Student: The target is the ribonuclease P protein component from Bacillota: MEKKGRITKNSEYQQVFQHGKSVASRGLVLIMLKNNANGNRTGFITSKKIGNAVIRNRVKRLLRETYKMYAADLATGYDLVFVARRPAAGFDFKQAAAEMRRVLQRGGLFTV

The starting nanobody, numbered sequentially along its chain, is: EVQLVESGGGLVQAGGSLRLSCVASGIGADLFFMAWYRQPPGNERDWVATIIDDKTYYADSVKGRFTVSRDNAKNTLYLQMNSLEPEDTATYYCWDLIKKIWGQGTLVTVSS

Predicted starting complex, target first:
């Protein structure tokens, strides 16, 4: 499945790390950078602190699915990198959705 | 309150090596999401590298010459700098991206 709307190149991640602004919650960090395009692009980072590969893939899936819940309500033109913190290993869907909403709010991304 | 203290700077000839340290102290100190920046004399701070747990990212100007590592037992972040060039002359800072805290900096001077 093609990864439309995703940050895929290392150079794109580097730009976000170099120039982006960050906000955080208990389970997530969001780094965001204006990209001058018509849409948002997302990247999801999990580390070995989250757990084994099965756990890391589950967390990435939860973050992608919960991001989709809010995507239509967000300002566009941003590269958005989400970094899972250790508490995210234990998230169920409801917890992941709440944490996603919190970082998006703290980032000032909601238009409504 | 978390504090960051850099050390290991000094005068080195071109082609030489230095290892910088950034020691984190205080309640809640950790080194999960950290960066190195540098400020050349008379210029703005430039991004050097970012570390997220076990993942590292480098500016193109330092790739292959600089390595970030961490010793969690000592709460210390390292920047190993090899093949130093006069253009690497700067005050080097560590930055905690989550807590938004800078260290005080350590001066590196690379002579021809």
């Amino acid at each position: 499945m093609e990864k439309k709307g995703r940050i895929t190149k290392n150079s794109e991640y580097q730009q976000v790390f170099q120039h982006g602004k960050s906000v955080a919650s208990r389970g997530l960090v969001l780094i965001m950078l204006k990209n001058n395009a018509n849409g948002n692009r997302t990247g999801f980072i999990t580390s070995k602190k989250i757990g084994n590969a099965v756990i890391r893939n589950r967390v990435k899936r939860l973050l992608r699915e919960t991001y989709k819940m809010y995507a239509a309500d967000l300002a566009t033109g941003y590269d958005l990198v989400f970094v899972a913190r250790r508490p995210a290993a234990g998230f169920d869907f409801k917890q992941a959705a709440a944490e996603m909403r919190r970082v998006l709010q703290r980032g000032g991304l909601f238009t409504v | 309150e978390v504090q960051l203290v850099e050390s290991g700077g000094g005068l080195v000839q071109a082609g030489g090596s230095l290892r910088l340290s950034c020691v984190a102290s205080g309640i809640g100190a950790d080194l999960f999401f950290m960066a190195w920046y540098r400020q050349p004399p008379g210029n703005e701070r430039d991004w050097v590298a970012t570390i997220i747990d076990d993942k590292t990212y480098y500016a193109d100007s330092v790739k292959g010459r600089f390595t970030v590592s961490r010793d969690n037992a000592k709460n210390t972040l390292y920047l190993q700098m090899n093949s130093l060039e006069p253009e690497d002359t700067a005050t080097y800072y560590c930055w905690d991206l989550i807590k938004k805290i800078w260290g005080q900096g350590t001066l590196v001077t690379v002579s021809s």

Tutor: All structures here are predicted, and every shift in binding is a computational estimate rather than a measurement.

Student: The first trial changes the nanobody's Asp53 to Ser and Asp54 to Gln, both in CDR2. What happens?

Tutor: Asp53 hydrogen-bonds to the target's Ser47 and Lys49 backbone, packing against both residues, while Asp54 rests on its Lys48. Predicted affinity is much lower, and no reliable binding pose emerges. Removing two negative charges beside two lysines is a plausible cause, though the changes can't be separated.

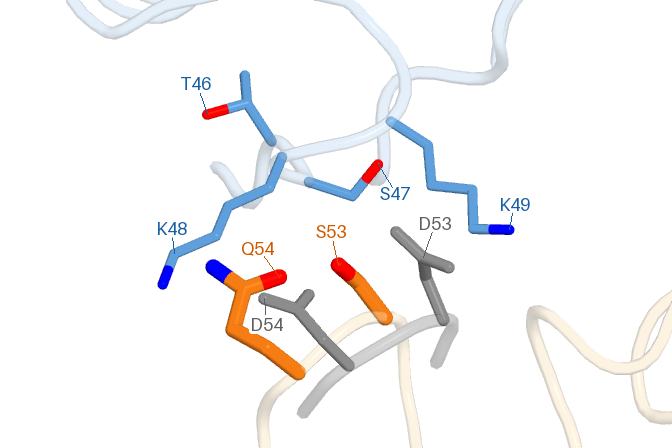
Asp53 to Ser and Asp54 to Gln near target Ser47, Lys48 and Lys49, with old side chains gray, new ones orange and target residues blue. The close-ups each come from a single predicted structure, whose polar contacts are dashed; the discussion ignores those that don't recur across predictions.

Student: What about Tyr57 to Trp?

Tutor: Tyr57, also in CDR2, lies against the target's Phe17. Predicted affinity is essentially unchanged, so the starting design remains the current lead. Trp keeps that contact and reaches target Ile45, but the nanobody's Phe33 loses touch with target Val83, perhaps cancelling the gain.

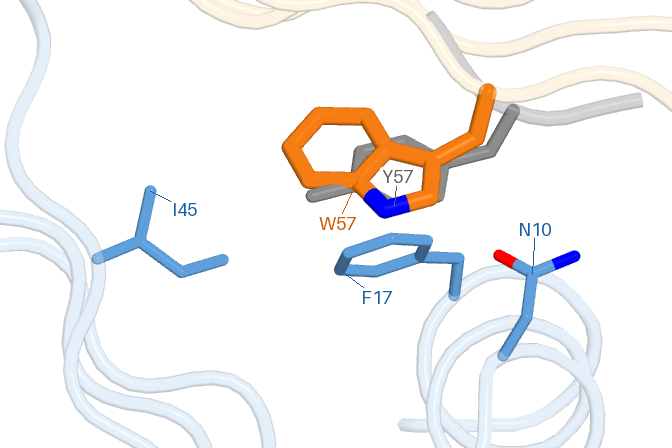
Tyr57 to Trp, with target Asn10, Phe17 and Ile45.

Student: And Phe32 to Trp together with Ile52 to His?

Tutor: Phe32 in CDR1 contacts the target's Val83 and Arg85, and Ile52 in CDR2 touches its Phe17 and Val83. Predicted affinity falls sharply, leaving no dependable pose. Extra bulk at 32 or a polar ring at 52 could each disturb the packing around that valine.

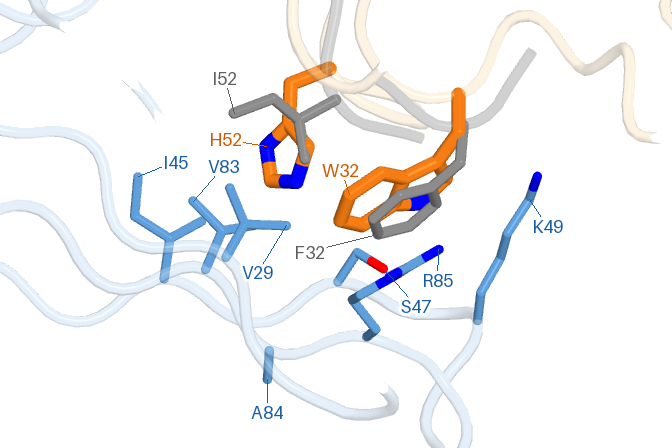
Phe32 to Trp and Ile52 to His, near target Val83 and Arg85.

Student: How does Phe33 to Tyr fare?

Tutor: This CDR1 ring sits on the target's Val29, Ile31 and Val83, all hydrophobic strand residues. With Tyr, predicted affinity is lower and the pose is uncertain. The only addition is a hydroxyl, which probably finds neither room nor a hydrogen-bond partner there.

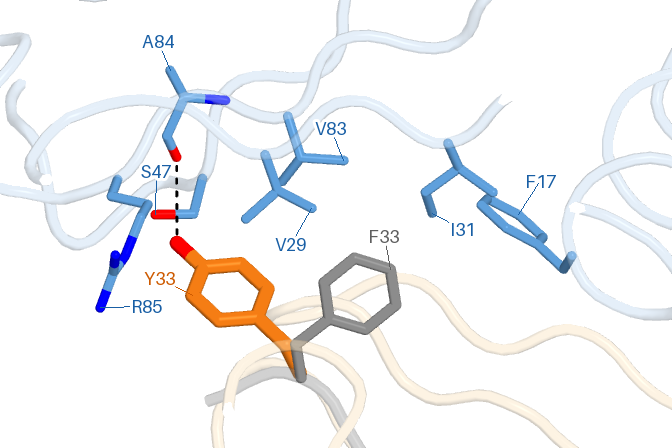
Phe33 to Tyr, with target Val29, Ile31 and Val83.

Student: Suppose we change Tyr58 to Ile and Lys100 to Ser.

Tutor: The backbone of Tyr58 in CDR2 hydrogen-bonds to the target's Gln14, and Lys100 in CDR3 bonds to the backbone of its Ser22. The pair gives lower predicted affinity, with no trustworthy placement. Ser may be too short to reach, or Ile may alter the local backbone; either could be responsible.

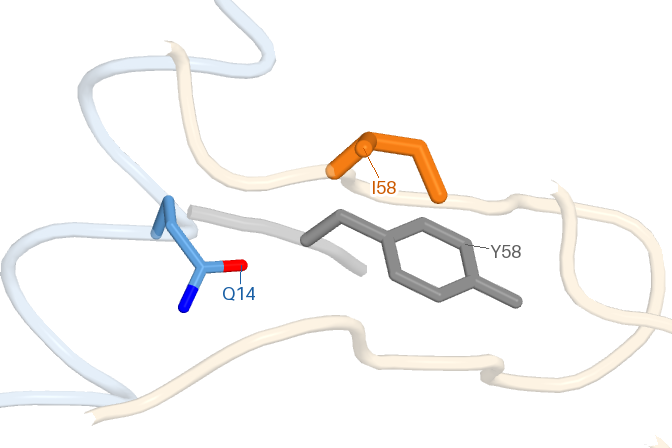
Tyr58 to Ile, beside target Gln14.

Student: What if Phe33 to Tyr comes with Asp54 to Asn?

Tutor: Phe33 covers the target's Val29, Ile31 and Val83, and Asp54 leans on its Lys48. Predicted affinity is far lower, and the complex can't be modelled with confidence. The drop exceeds that for Tyr33 alone, suggesting an added cost from neutralizing position 54.

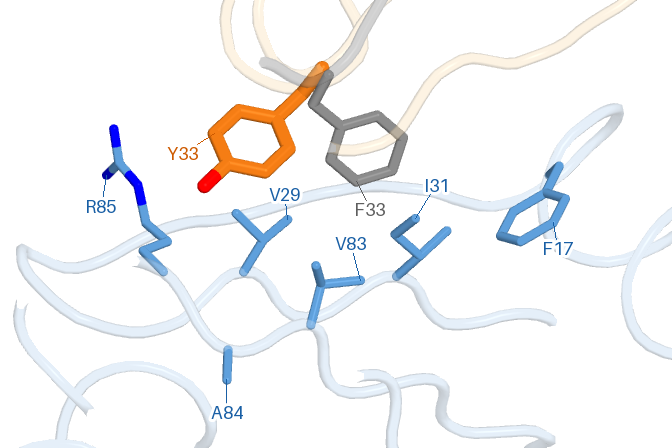
Phe33 to Tyr, with target Phe17, Val29, Ile31 and Val83.

Student: What does Thr50 to His do?

Tutor: Thr50 in CDR2 only grazes the target's Phe17. The result is much lower predicted affinity and no convincing pose. A light contact needn't mean spare room, and the histidine ring may simply be too large.

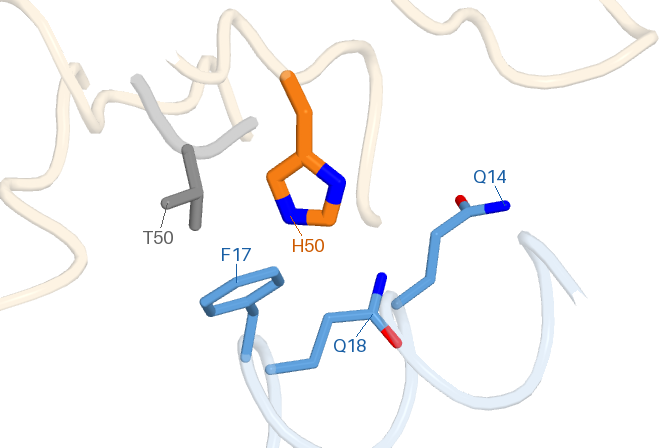
Thr50 to His, with target Gln14, Phe17 and Gln18.

Student: How about Lys55 to Leu with Lys100 to His?

Tutor: Lys55 in CDR2 packs against the target's Ile45, and Lys100 bonds to its Ser22 backbone. Predicted affinity is higher, and this becomes the current lead. Yet Leu55 and His100 only brush those partners, and the nanobody's Asp54 stops packing against target Lys48, so the contacts don't explain the gain. Shedding two positive charges may help against a target rich in lysine and arginine, though neither change can be credited alone.

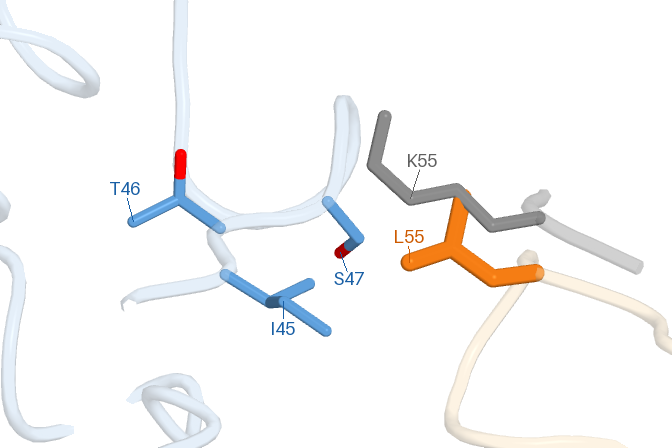
Lys55 to Leu, with target Ile45, Thr46 and Ser47.

Student: Building on that, what comes of Ile52 to Tyr and Tyr57 to Ile?

Tutor: Both original residues touch the target's Phe17, and Ile52 also meets its Val83. Swapping them leaves predicted affinity far lower, without a credible pose. The overall composition is the same, so it seems to matter which position holds the ring and which the compact side chain.

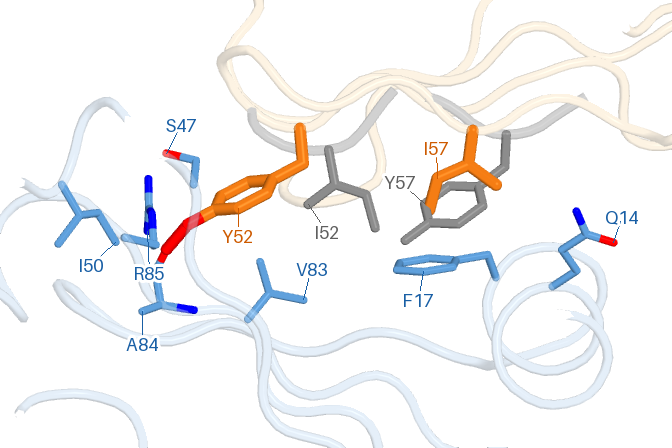
Ile52 to Tyr and Tyr57 to Ile, near target Phe17 and Val83.

Student: And Ile52 to Arg with Tyr57 to Glu?

Tutor: These replace the same hydrophobic contacts, with target Phe17 and Val83, by charged side chains. Predicted affinity is lower, and the nanobody shifts position. Arg52 still meets Phe17 but not Val83, while Glu57 only skims the target's Asn10, Ser11 and Gln14. The nanobody's Asp30 gains a salt bridge to target Lys49, but its Asp53 loses the bond to target Ser47 and its Phe33 leaves target Val29. The new contacts apparently don't repay those losses.

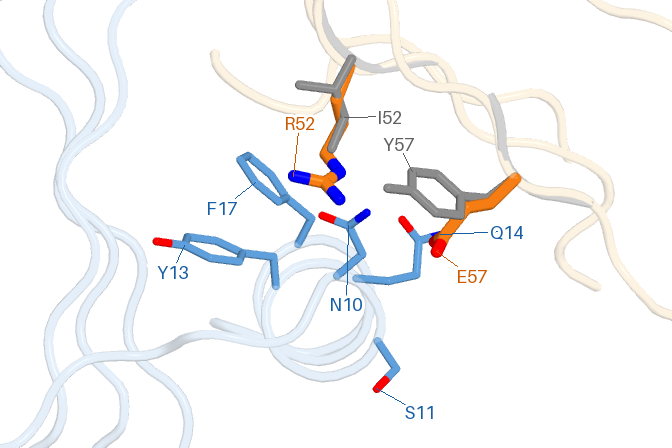
Ile52 to Arg and Tyr57 to Glu, with the old binder laid onto the new pose near target Asn10, Ser11, Gln14 and Phe17.

Student: What about Asp54 to Tyr by itself?

Tutor: In the current lead, Asp54 hydrogen-bonds to the backbone of the target's Lys48 and packs against its Lys49. Predicted affinity drops steeply, and no pose is well supported. A small acid probably suits this basic spot better than a bulky, neutral ring.

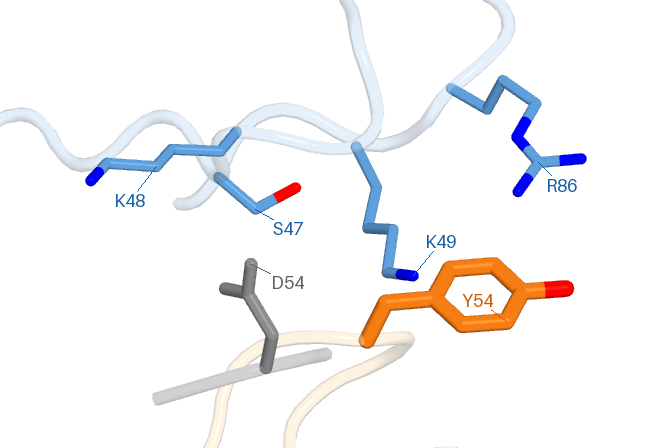
Asp54 to Tyr, with target Ser47, Lys48, Lys49 and Arg86.

Student: What happens with Tyr57 to Gly?

Tutor: Tyr57 lays its ring against the target's Phe17. Without it, predicted affinity is much lower and the placement is unresolved. Gly removes the packing surface and may loosen the backbone too. Since Trp is tolerated, a large ring seems valuable here.

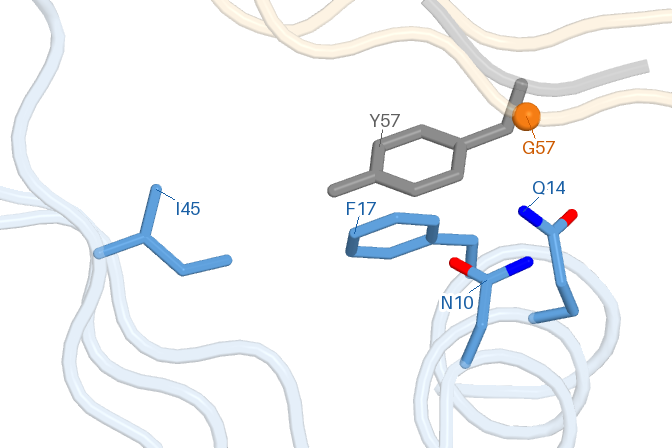
Tyr57 to Gly, with target Asn10, Gln14, Phe17 and Ile45.

Student: And Asp53 to Glu?

Tutor: Asp53 now has a hydrogen bond to the target's Ser47 and a salt bridge to its Lys49. Predicted affinity stays about level, and the current lead stands. Glu53 only packs against Ser47, but the nanobody's Phe33 picks up target Arg85, and its Arg70 is no longer close to the like charge of target Lys49. These effects may balance out.

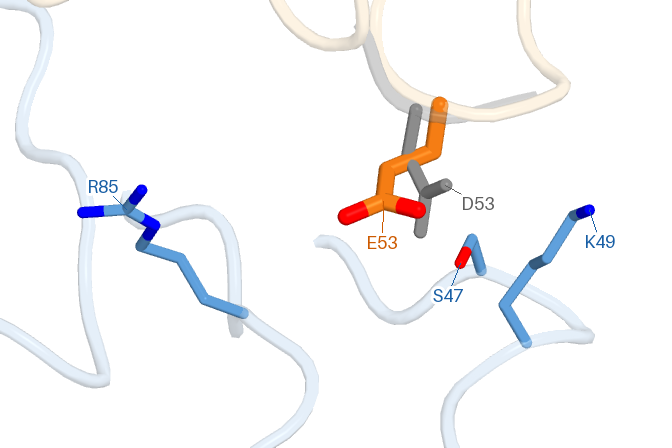
Asp53 to Glu, with target Ser47, Lys49 and Arg85.

Student: How does Phe33 to Trp turn out?

Tutor: Phe33 here rests on the target's Val29 and Ile31. Trp brings far lower predicted affinity and no reliable pose. Taken with the Tyr result, this suggests a space that fits a phenyl ring and little more.

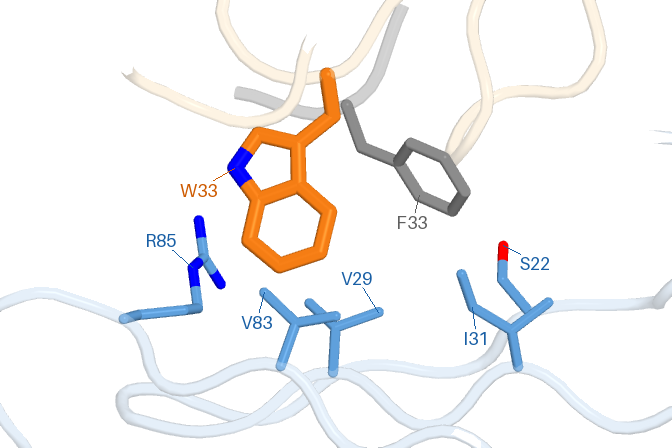
Phe33 to Trp, with target Val29, Ile31 and Val83.

Student: What about Ile52 to Trp?

Tutor: Ile52 bridges the target's Phe17 and Val83. Again predicted affinity is much lower, and the docking is uncertain. Trp is hydrophobic too, so shape is the likely problem: every variant with a ring here has lost a clear pose, whereas the one with flexible Arg finds a shifted fit.

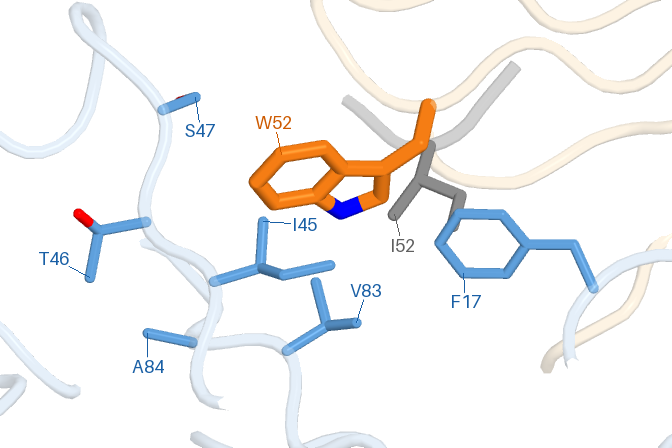
Ile52 to Trp, with target Phe17, Ile45 and Val83.

Student: What follows from Ile98 to Val?

Tutor: Ile98 in CDR3 lightly touches the target's Ser22, Ala24, Val29 and Arg85. Predicted affinity is higher with Val, so the current lead takes on this change. Val98 still brushes all but Ser22. Elsewhere, the nanobody's Asp53 regains its bond to the target's Lys49 backbone, and its Asp54 packs against target Lys48 again. Trimming one carbon may let the nanobody settle better, though the link is indirect.

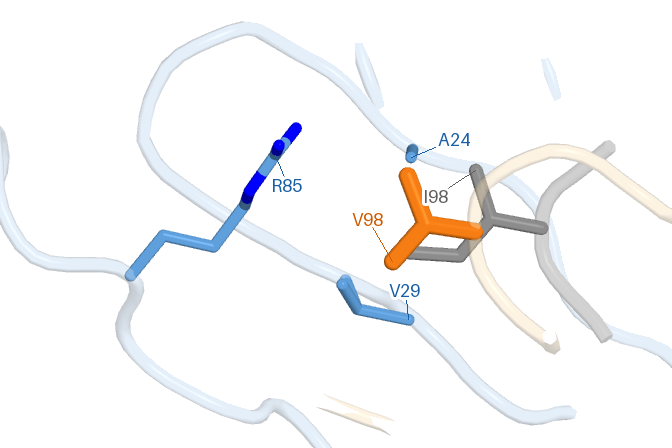
Ile98 to Val, with target Ala24, Val29 and Arg85.

Student: Suppose Asp53 to Glu is paired with Asp54 to Ser.

Tutor: Asp53 bonds to the target's Ser47 and Lys49 backbone, and Asp54 to its Lys48 backbone. This time predicted affinity is lower. Glu53 keeps the Ser47 bond but leaves Lys49, and Ser54 hardly reaches Ser47 or Lys48. A new bond from the nanobody's Lys63 to target Gln14 doesn't compensate. Because Glu53 alone is neutral in the previous lead, losing Asp54 is the likelier cause.

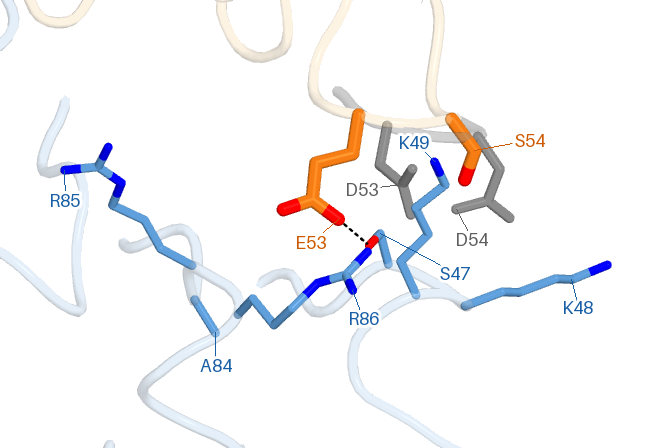
Asp53 to Glu and Asp54 to Ser, with target Ser47, Lys48 and Lys49.

Student: And Leu97 to Tyr?

Tutor: Leu97 in CDR3 hydrogen-bonds through its backbone to the target's Ser22. Predicted affinity is much higher, making this the current lead. Tyr97 keeps that bond, packs against Ser22 and adds a hydrogen bond to the backbone of target Phe17, which the nanobody's Phe33 now touches too. Tyr probably succeeds by offering both a flat packing surface and a hydroxyl that Leu lacks.

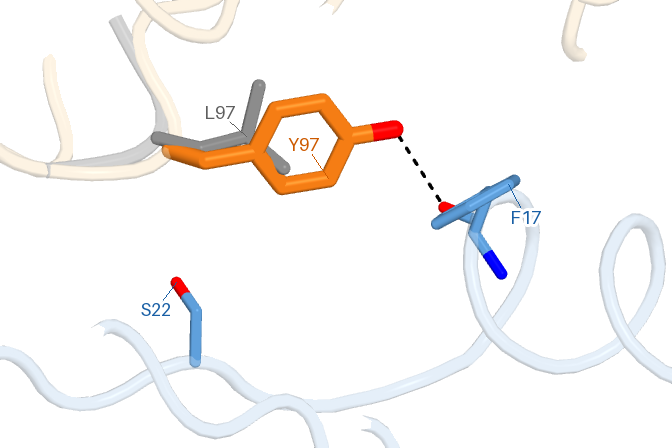
Leu97 to Tyr, with target Phe17 and Ser22.

Student: What about Phe32 to Tyr with Tyr57 to Met?

Tutor: Phe32 now contacts the target's Lys49, Val83 and Arg85, while Tyr57 lies on its Phe17. Predicted affinity is far lower, so neither change is kept. Tyr32 bonds to the target's Ser47 and Ala84 backbone but leaves Val83; Met57 still touches Phe17. However, the nanobody's Ile52 and Tyr97 lose their packing and hydrogen bond, respectively, with Phe17, and its Tyr37 loses a bond to the target's Gln18 backbone. That weakened grip probably outweighs the new bonds, though either change could cause it.

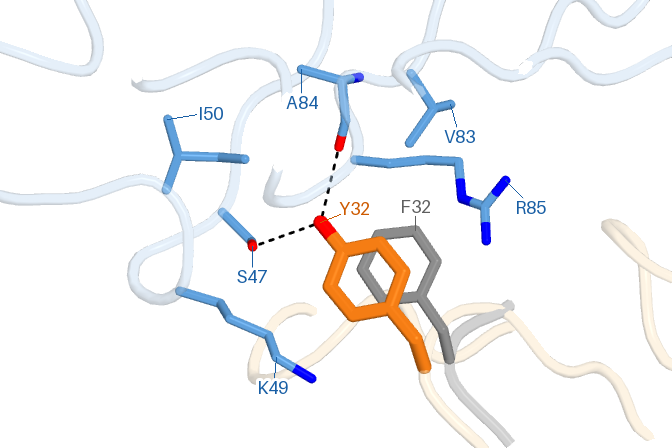
Phe32 to Tyr, with target Ser47, Lys49, Val83, Ala84 and Arg85.

Student: Which design is best overall?

Tutor: The one carrying Lys55 to Leu, Leu97 to Tyr, Ile98 to Val and Lys100 to His. Its predicted affinity is much higher than the start's, and its interface is modelled with confidence: EVQLVESGGGLVQAGGSLRLSCVASGIGADLFFMAWYRQPPGNERDWVATIIDDLTYYADSVKGRFTVSRDNAKNTLYLQMNSLEPEDTATYYCWDYVKHIWGQGTLVTVSS

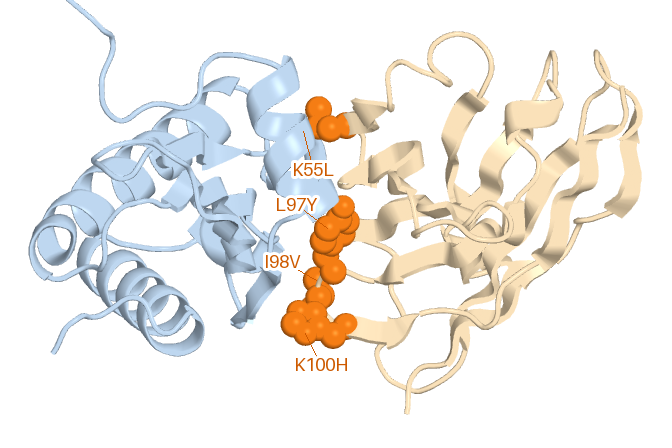
The whole final complex, with the target pale blue, the nanobody pale orange and side chains that differ from the start as orange spheres.

Student: So what does this target want from a binder?

Tutor: The predictions favor close hydrophobic packing over the target's Phe17, Val29, Ile31 and Val83. On the nanobody, that means Phe at 33, compact Ile at 52, small Thr at 50 and Tyr or Trp at 57, with framework Trp47 also against Phe17. Phe32 is worth keeping, though it is replaced only alongside other changes.

At the target's Ser47, Lys48 and Lys49, they favor acids: Asp at nanobody position 54, and Asp or Glu at 53. In CDR3, they favor Tyr97 linking target Phe17 and Ser22, with the modest Val98 beside it. Leu55 and His100 are favored as a pair in place of lysines, with His100 bonding to target Ser22 in the final model.

They argue against enlarging nanobody positions 33, 50 or 52, stripping the ring from 57, giving up the charge at 54, or trading the packing around target Phe17 for polar contacts elsewhere.